Client: A phenylalanine stands out at this site, on a helical surface with acidic loops nearby. The target is a PWI domain-containing protein from leotiomyceta: MAANVDAKLLKQTKFPPEFNTKVDMNKVNIEVMKKWIAGKISDILGNEDDVVIELCFNLLEGSRFPNIKHLQIQLTGFLDKDTPKFCKDLWSLCISAQSNPQGVPKELLEAKKLELMQEKVAIISAGLFEEYLY
My starting nanobody, numbered sequentially along the chain, is: QVQLVESGGGLVQAGGSLRLSCTASGYNFLAYPFAWYRQAPGKERELVAAIGVLGKTEYADSVKGRFTISRDNTKNTVSLQMDSLKPEDTAVYYCNAKPYHKRYRDGGEFWGQGTQVTVSS

Here is the predicted structure of the unmutated complex.
């Protein structure tokens, strides 16, 4: 559950206008978003910090209609100067996702298609390998 | 600016219980691991218990099984439940917050004023 957000920080922070757009997380493919989140946080921090990644998942999944302004304030303690761009990119992707019947942001659609193709190739290769060795 | 305010200290008989509370004001509580330290007269301040951002706990050997640290992110409070108290637990207890990442520019290490716990025989 989300912690209380400092009201002063909330008032003092300028947010992009798209943060006023409501996102219904039931329309968003959360697994696609989690993969993007894990990768992006790892890039920002220079390592895979599972604590920060899991915290972000918890904050995003804590509500059907997340408050991205609160999320940005909360994540600042972990991502500091990189937080505004991370949250802007995250929210833009969530907005895109909910307009797509599959719940996948259009910006990530080609990456998702490639991942599924690679997964199919791996399954086929593993099956052929096992049969060859048998 | 972050302020930490402890409460719940006092005088208790050996074998009794106390619950310490630490309330953090005006800041990003979520970003802080918290700890309780204690200092008896003539001794160095020592770690008693710590709780991480996701709630993972650690305890000094001397208090394991008797003390329980917890955090309530909705109330911005950290608590130390102290059971089976001994005269050796007598000390000033301090709430401590350290930022999870050094990169957090508004972060800093903060200490409460301390609350006295006295355990009589």
């Amino acid at each position: 559950m989300a912690a209380n957000v400092d009201a002063k920080l909330l008032k003092q922070t300028k947010f992009p206008p798209e943060f006023n757009t409501k996102v219904d997380m039931n329309k968003v493919n959360i697994e696609v978003m989690k993969k993007w989140i894990a990768g992006k946080i790892s890039d920002i921090l220079g390592n895979e910090d599972d604590v920060v990644i899991e915290l972000c998942f918890n904050l995003l999944e804590g509500s059907r209609f997340p408050n991205i302004k609160h999320l940005q304030i909360q994540l600042t303690g972990f991502l500091d100067k990189d937080t505004p761009k991370f949250c802007k990119d995250l929210w833009s992707l969530c907005i895109s996702a909910q307009s797509n019947p599959q719940g996948v942001p259009k910006e990530l659609l080609e990456a998702k298609k490639l991942e599924l193709m690679q997964e199919k190739v791996a399954i086929i290769s593993a099956g052929l390998f096992e049969e060859y060795l048998y | 600016q972050v302020q930490l305010v402890e409460s719940g200290g006092g005088l208790v008989q050996a074998g009794g219980s106390l619950r310490l509370s630490c309330t953090a004001s005006g800041y990003n509580f979520l970003a802080y691991p918290f700890a309780w330290y204690r200092q008896a007269p003539g001794k160095e301040r020592e770690l008693v218990a710590a709780i991480g951002v996701l709630g993972k706990t650690e305890y000094a050997d001397s208090v394991k099984g008797r003390f329980t640290i917890s955090r309530d992110n909705t109330k911005n409070t950290v608590s130390l439940q102290m059971d089976s108290l001994k005269p050796e637990d007598t000390a000033v207890y301090y709430c401590n917050a350290k930022p999870y990442h050094k990169r957090y520019r508004d972060g800093g290490e903060f200490w409460g004023q301390g609350t006295q716990v006295t355990v009589s025989s």

Consultant: That is the target's F78, against which the binder's A31, V53, Y100 and H101 lie. Every structure and outcome here is a computer prediction, with nothing measured.

Client: What does D106G do? The binder's D106, in CDR3, has no lasting target contact.

Consultant: It scores below the start. Glycine makes no contact either, but neighbouring R105 loses its backbone hydrogen bond to the target's D80, perhaps because the loop loosens.

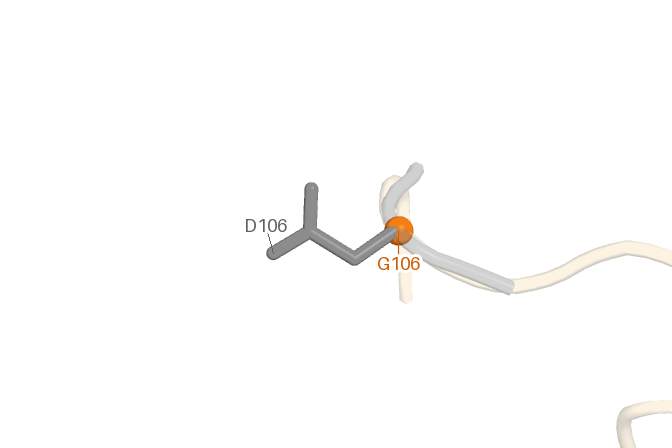
D106G, with the old binder overlaid on the new pose and no target residue close enough to draw; close-ups show old side chains gray, new ones orange and target residues blue. Only one of the repeated predictions is pictured each time, with dashes for its possible hydrogen bonds; the text follows the consensus of the predictions, so the two can differ.

Client: And L30F? This CDR1 leucine rests against the target's A3, L55 and Q74.

Consultant: Expected affinity drops sharply, and no reliable pose emerges. A rigid ring probably cannot fit where leucine does.

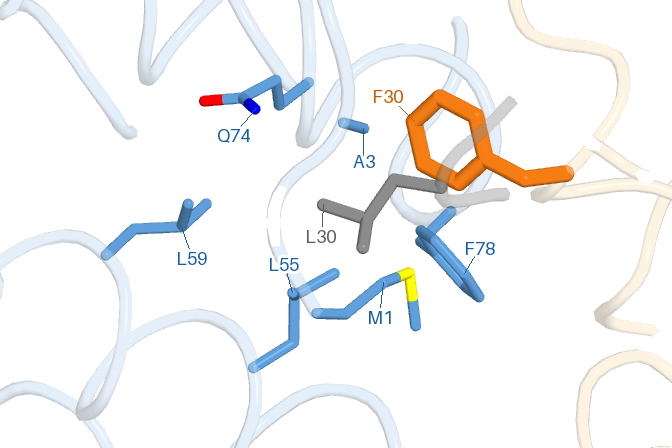
L30F with target residues A3, L55, L59, Q74 and F78.

Client: R105Y? In CDR3, R105 leans on the target's D80 and bonds to it through its backbone.

Consultant: That is expected to reduce affinity. Tyrosine moves to the target's G77, hydrogen-bonding to its backbone. The binder's Y104 shifts, and R103 loses its salt bridge to the target's D82, so the rearrangement seems to cost more than it gains.

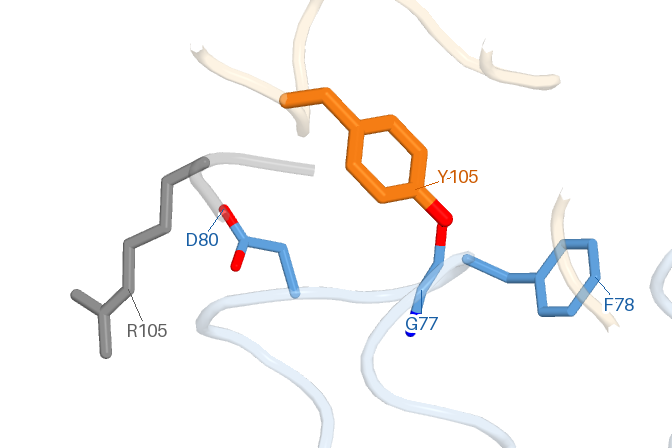
R105Y with target residues G77, F78 and D80.

Client: What about R103Q? This CDR3 arginine touches the target's L45 and pairs with D82, though it sits near the positive K81.

Consultant: The variant scores below the start. Glutamine holds no steady contact, and R105's bond to the target's D80 goes too. Arginine's reach and charge apparently outweigh any repulsion.

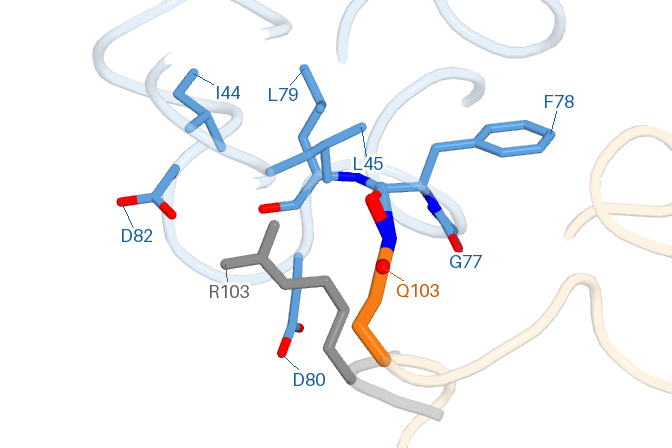
R103Q with target residues including L45, D80 and D82.

Client: N28E? In CDR1, N28 only grazes the target's I73, Q74, T76 and G77.

Consultant: Predicted affinity falls. Glutamate finds no partner, while the binder's Y104 slides from the target's T76 and G77 to D80. Extra negative charge may be unwelcome near this acidic site.

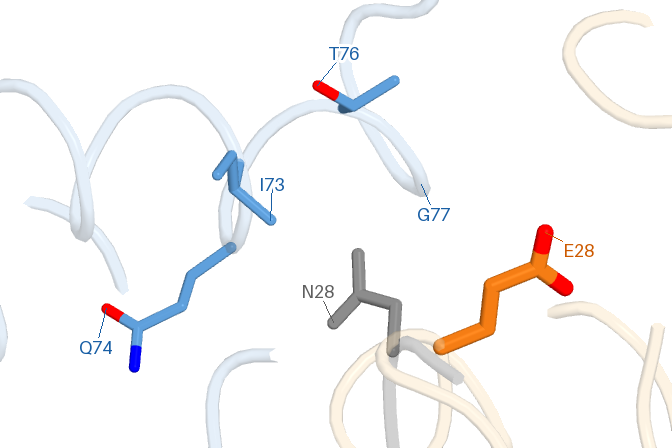
N28E with target residues I73, Q74, T76 and G77.

Client: A31I? This CDR1 alanine sits against the target's G77 and F78.

Consultant: It scores far below the start, without a dependable pose. With CDR1 as it stands, there may be too little room for isoleucine.

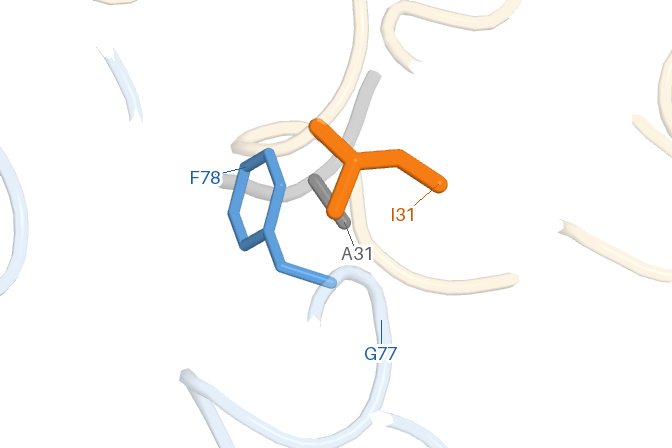
A31I with target residues G77 and F78.

Client: How about R103S, at the arginine that meets the target's L45 and D82?

Consultant: A large loss of affinity is predicted, and the binder cannot be placed with confidence. Serine presumably reaches neither partner.

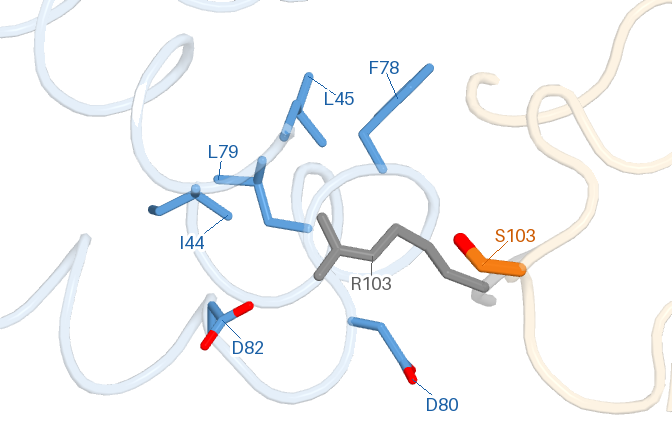
R103S overlaid on the earlier design's pose, with target residues including L45 and D82.

Client: L54I? This CDR2 leucine nestles against the target's V51, E54 and L55.

Consultant: The variant lands far below the start, with no trustworthy pose. Isoleucine is the same size but branches nearer the backbone, so shape probably matters here.

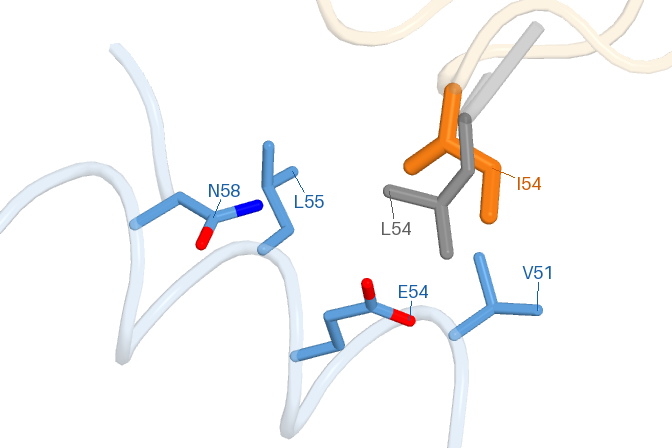
L54I with target residues V51, E54, L55 and N58.

Client: And R103I, again replacing the partner of the target's L45 and D82?

Consultant: It is expected to reduce affinity greatly, and the pose is uncertain. Hydrophobic bulk seems no substitute for a long, charged side chain.

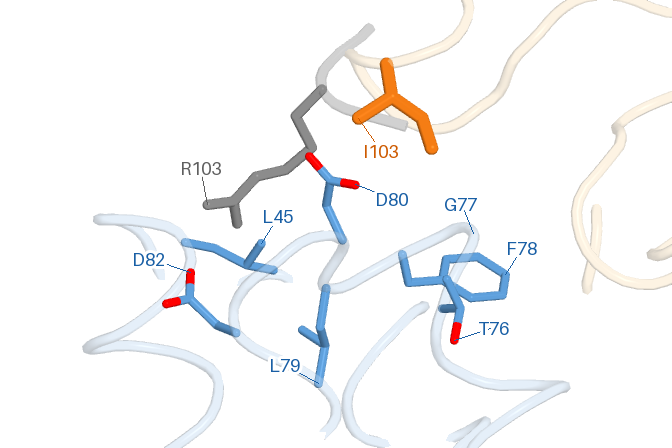
R103I with target residues including L45, F78 and D82.

Client: H101N? In CDR3, H101 hydrogen-bonds to the target's D49 and touches F78.

Consultant: It scores about level, so the start remains the running best. Asparagine bonds to the backbone of the target's F78, while the binder loses its D82 salt bridge and R105's hold on D80. Histidine appears replaceable.

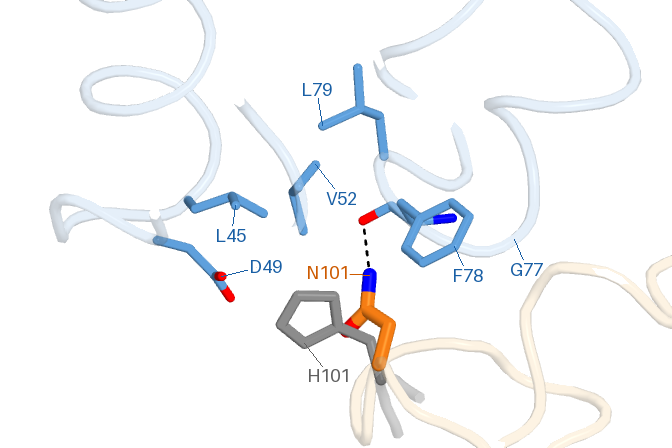
H101N with target residues including D49 and F78.

Client: Y100S? This CDR3 tyrosine hydrogen-bonds to the target's D49 and lies against it, V51, V52 and F78.

Consultant: Modelled affinity falls steeply, with no convincing pose. Serine keeps a hydroxyl but probably cannot fill the space or reach the target's D49.

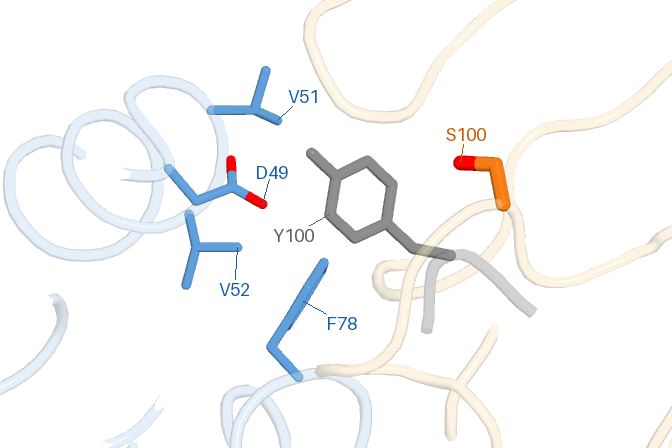
Y100S overlaid on the earlier design's pose, with target residues D49, V51, V52 and F78.

Client: P33V? The binder's P33, in CDR1, has no persistent target contact.

Consultant: This scores above the start and becomes the running best. Valine also stays clear of the target, and the binder's H101 comes off the target's F78. The contacts don't explain the gain, though removing proline may let CDR1 settle differently.

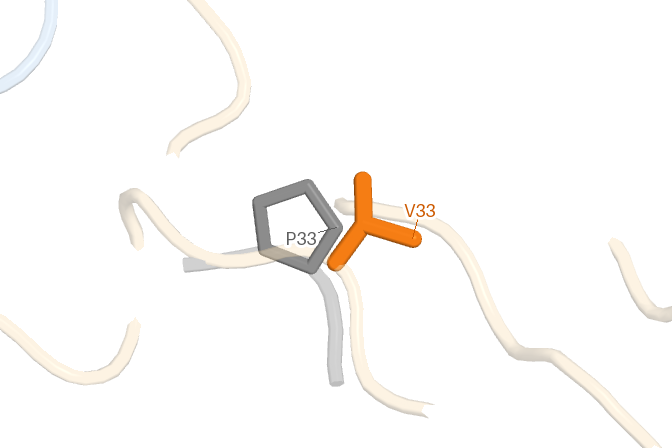
P33V, with no target residue close enough to draw.

Client: With V33 carried forward, what does A31D do where alanine meets the target's G77 and F78?

Consultant: It scores far below the running best and yields no reliable pose. Burying a charge against the target's aromatic ring is probably costly.

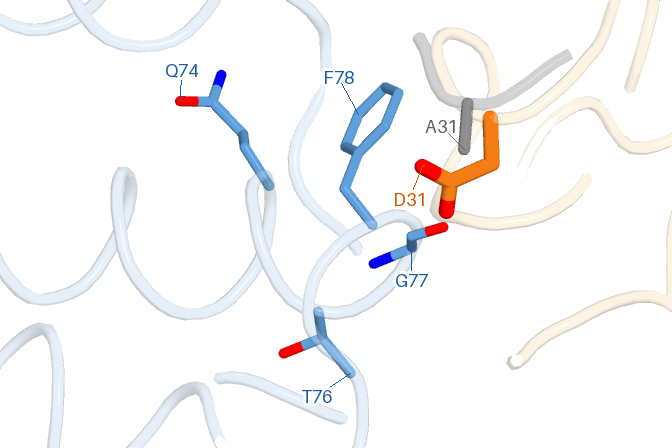
A31D overlaid on the earlier design's pose, with target residues Q74, T76, G77 and F78.

Client: And A31I on this background, at the same contact with the target's G77 and F78?

Consultant: Expected affinity is about unchanged, and alanine stays. Isoleucine keeps the target's F78 but leaves G77. The binder's L30 replaces V53 on F78, and R103 picks up the target's N47 and D49. Since this edit scores so poorly alongside P33, V33 seems to let the interface accommodate it.

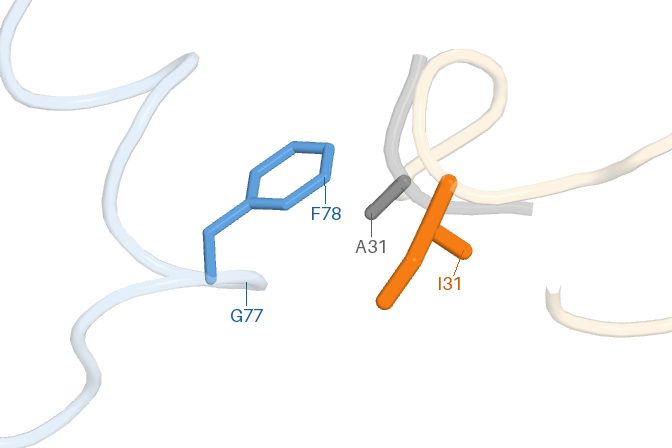
A31I with target residues G77 and F78.

Client: Y100F? The tyrosine bonds to the target's D49 and lies among V51, V52 and F78.

Consultant: It is expected to reduce affinity sharply, leaving the pose unresolved. Only the hydroxyl is removed, which suggests that its bond to D49 matters and the ring alone is insufficient.

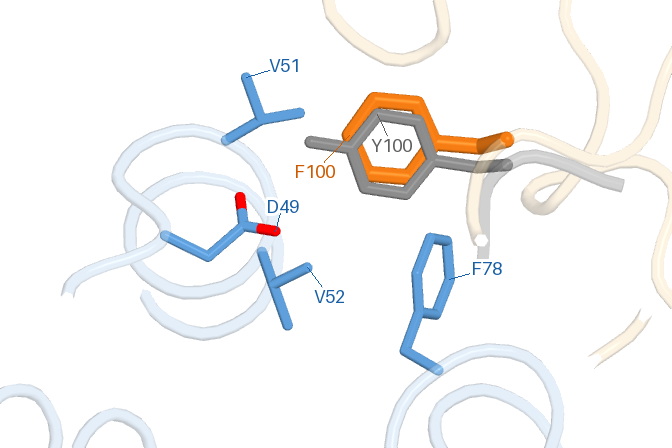
Y100F with target residues D49, V51, V52 and F78.

Client: Y104R? In the running best, this CDR3 tyrosine rests on the target's G77.

Consultant: The two score about the same, and tyrosine stays. Arginine merely brushes the target's G77 and D80, so this position probably contributes little.

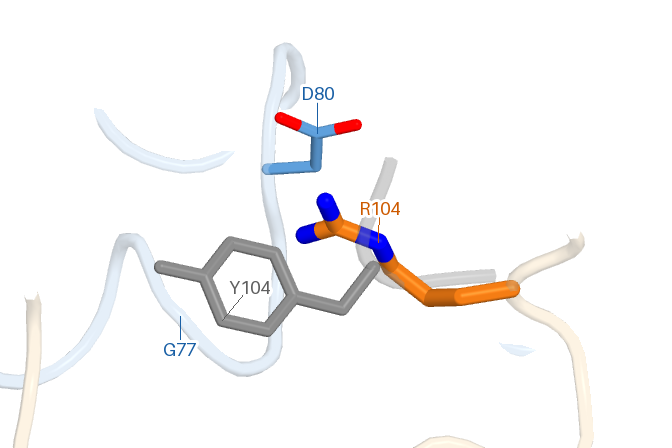
Y104R, with the old binder overlaid on the new pose and target residues G77 and D80.

Client: H101S? The histidine now lies against the target's L45.

Consultant: That is expected to enhance affinity greatly, making it the running best. Serine only skims the target's G77 and F78, but the binder's R103 gains contact with F78 and a hydrogen bond to the backbone of I44. Framework N73 also regains the target's A3. Serine may free room for arginine that the larger asparagine does not, although that variant lacks V33.

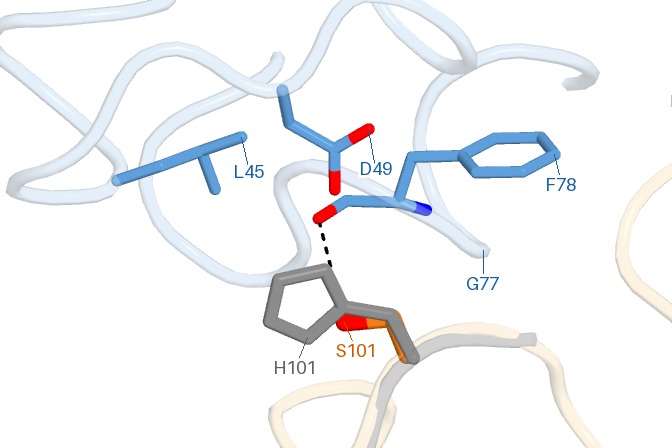
H101S with target residues L45, D49, G77 and F78.

Client: Which design is best overall?

Consultant: The one carrying P33V and H101S, which scores far above the start with a confidently modelled interface: QVQLVESGGGLVQAGGSLRLSCTASGYNFLAYVFAWYRQAPGKERELVAAIGVLGKTEYADSVKGRFTISRDNTKNTVSLQMDSLKPEDTAVYYCNAKPYSKRYRDGGEFWGQGTQVTVSS

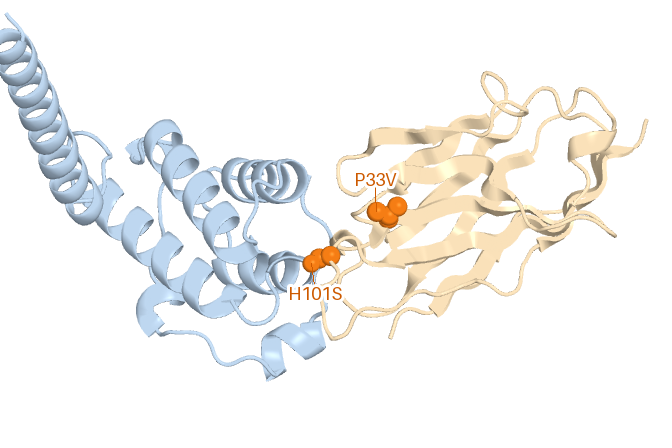
The final complex, with the target pale blue, the binder pale orange and side chains that differ from the start as orange spheres.

Client: So what does this target want from a binder?

Consultant: The predictions favor nonpolar packing around the target's F78, V51 and L55, bordered by polar bonds to its aspartates. On the binder, that means leucines at 30 and 54, alanine at 31, tyrosine at 100 for the target's D49, and arginines at 103 and 105 for its D82 and D80. They also favor valine over proline at 33 and a small serine at 101, while 104 looks tolerant.

They disfavor acidic residues at 28 or 31, phenylalanine at 30, isoleucine at 54 and glycine at 106, and above all losing the hydroxyl-bearing ring at 100 or the long, positive side chain at 103.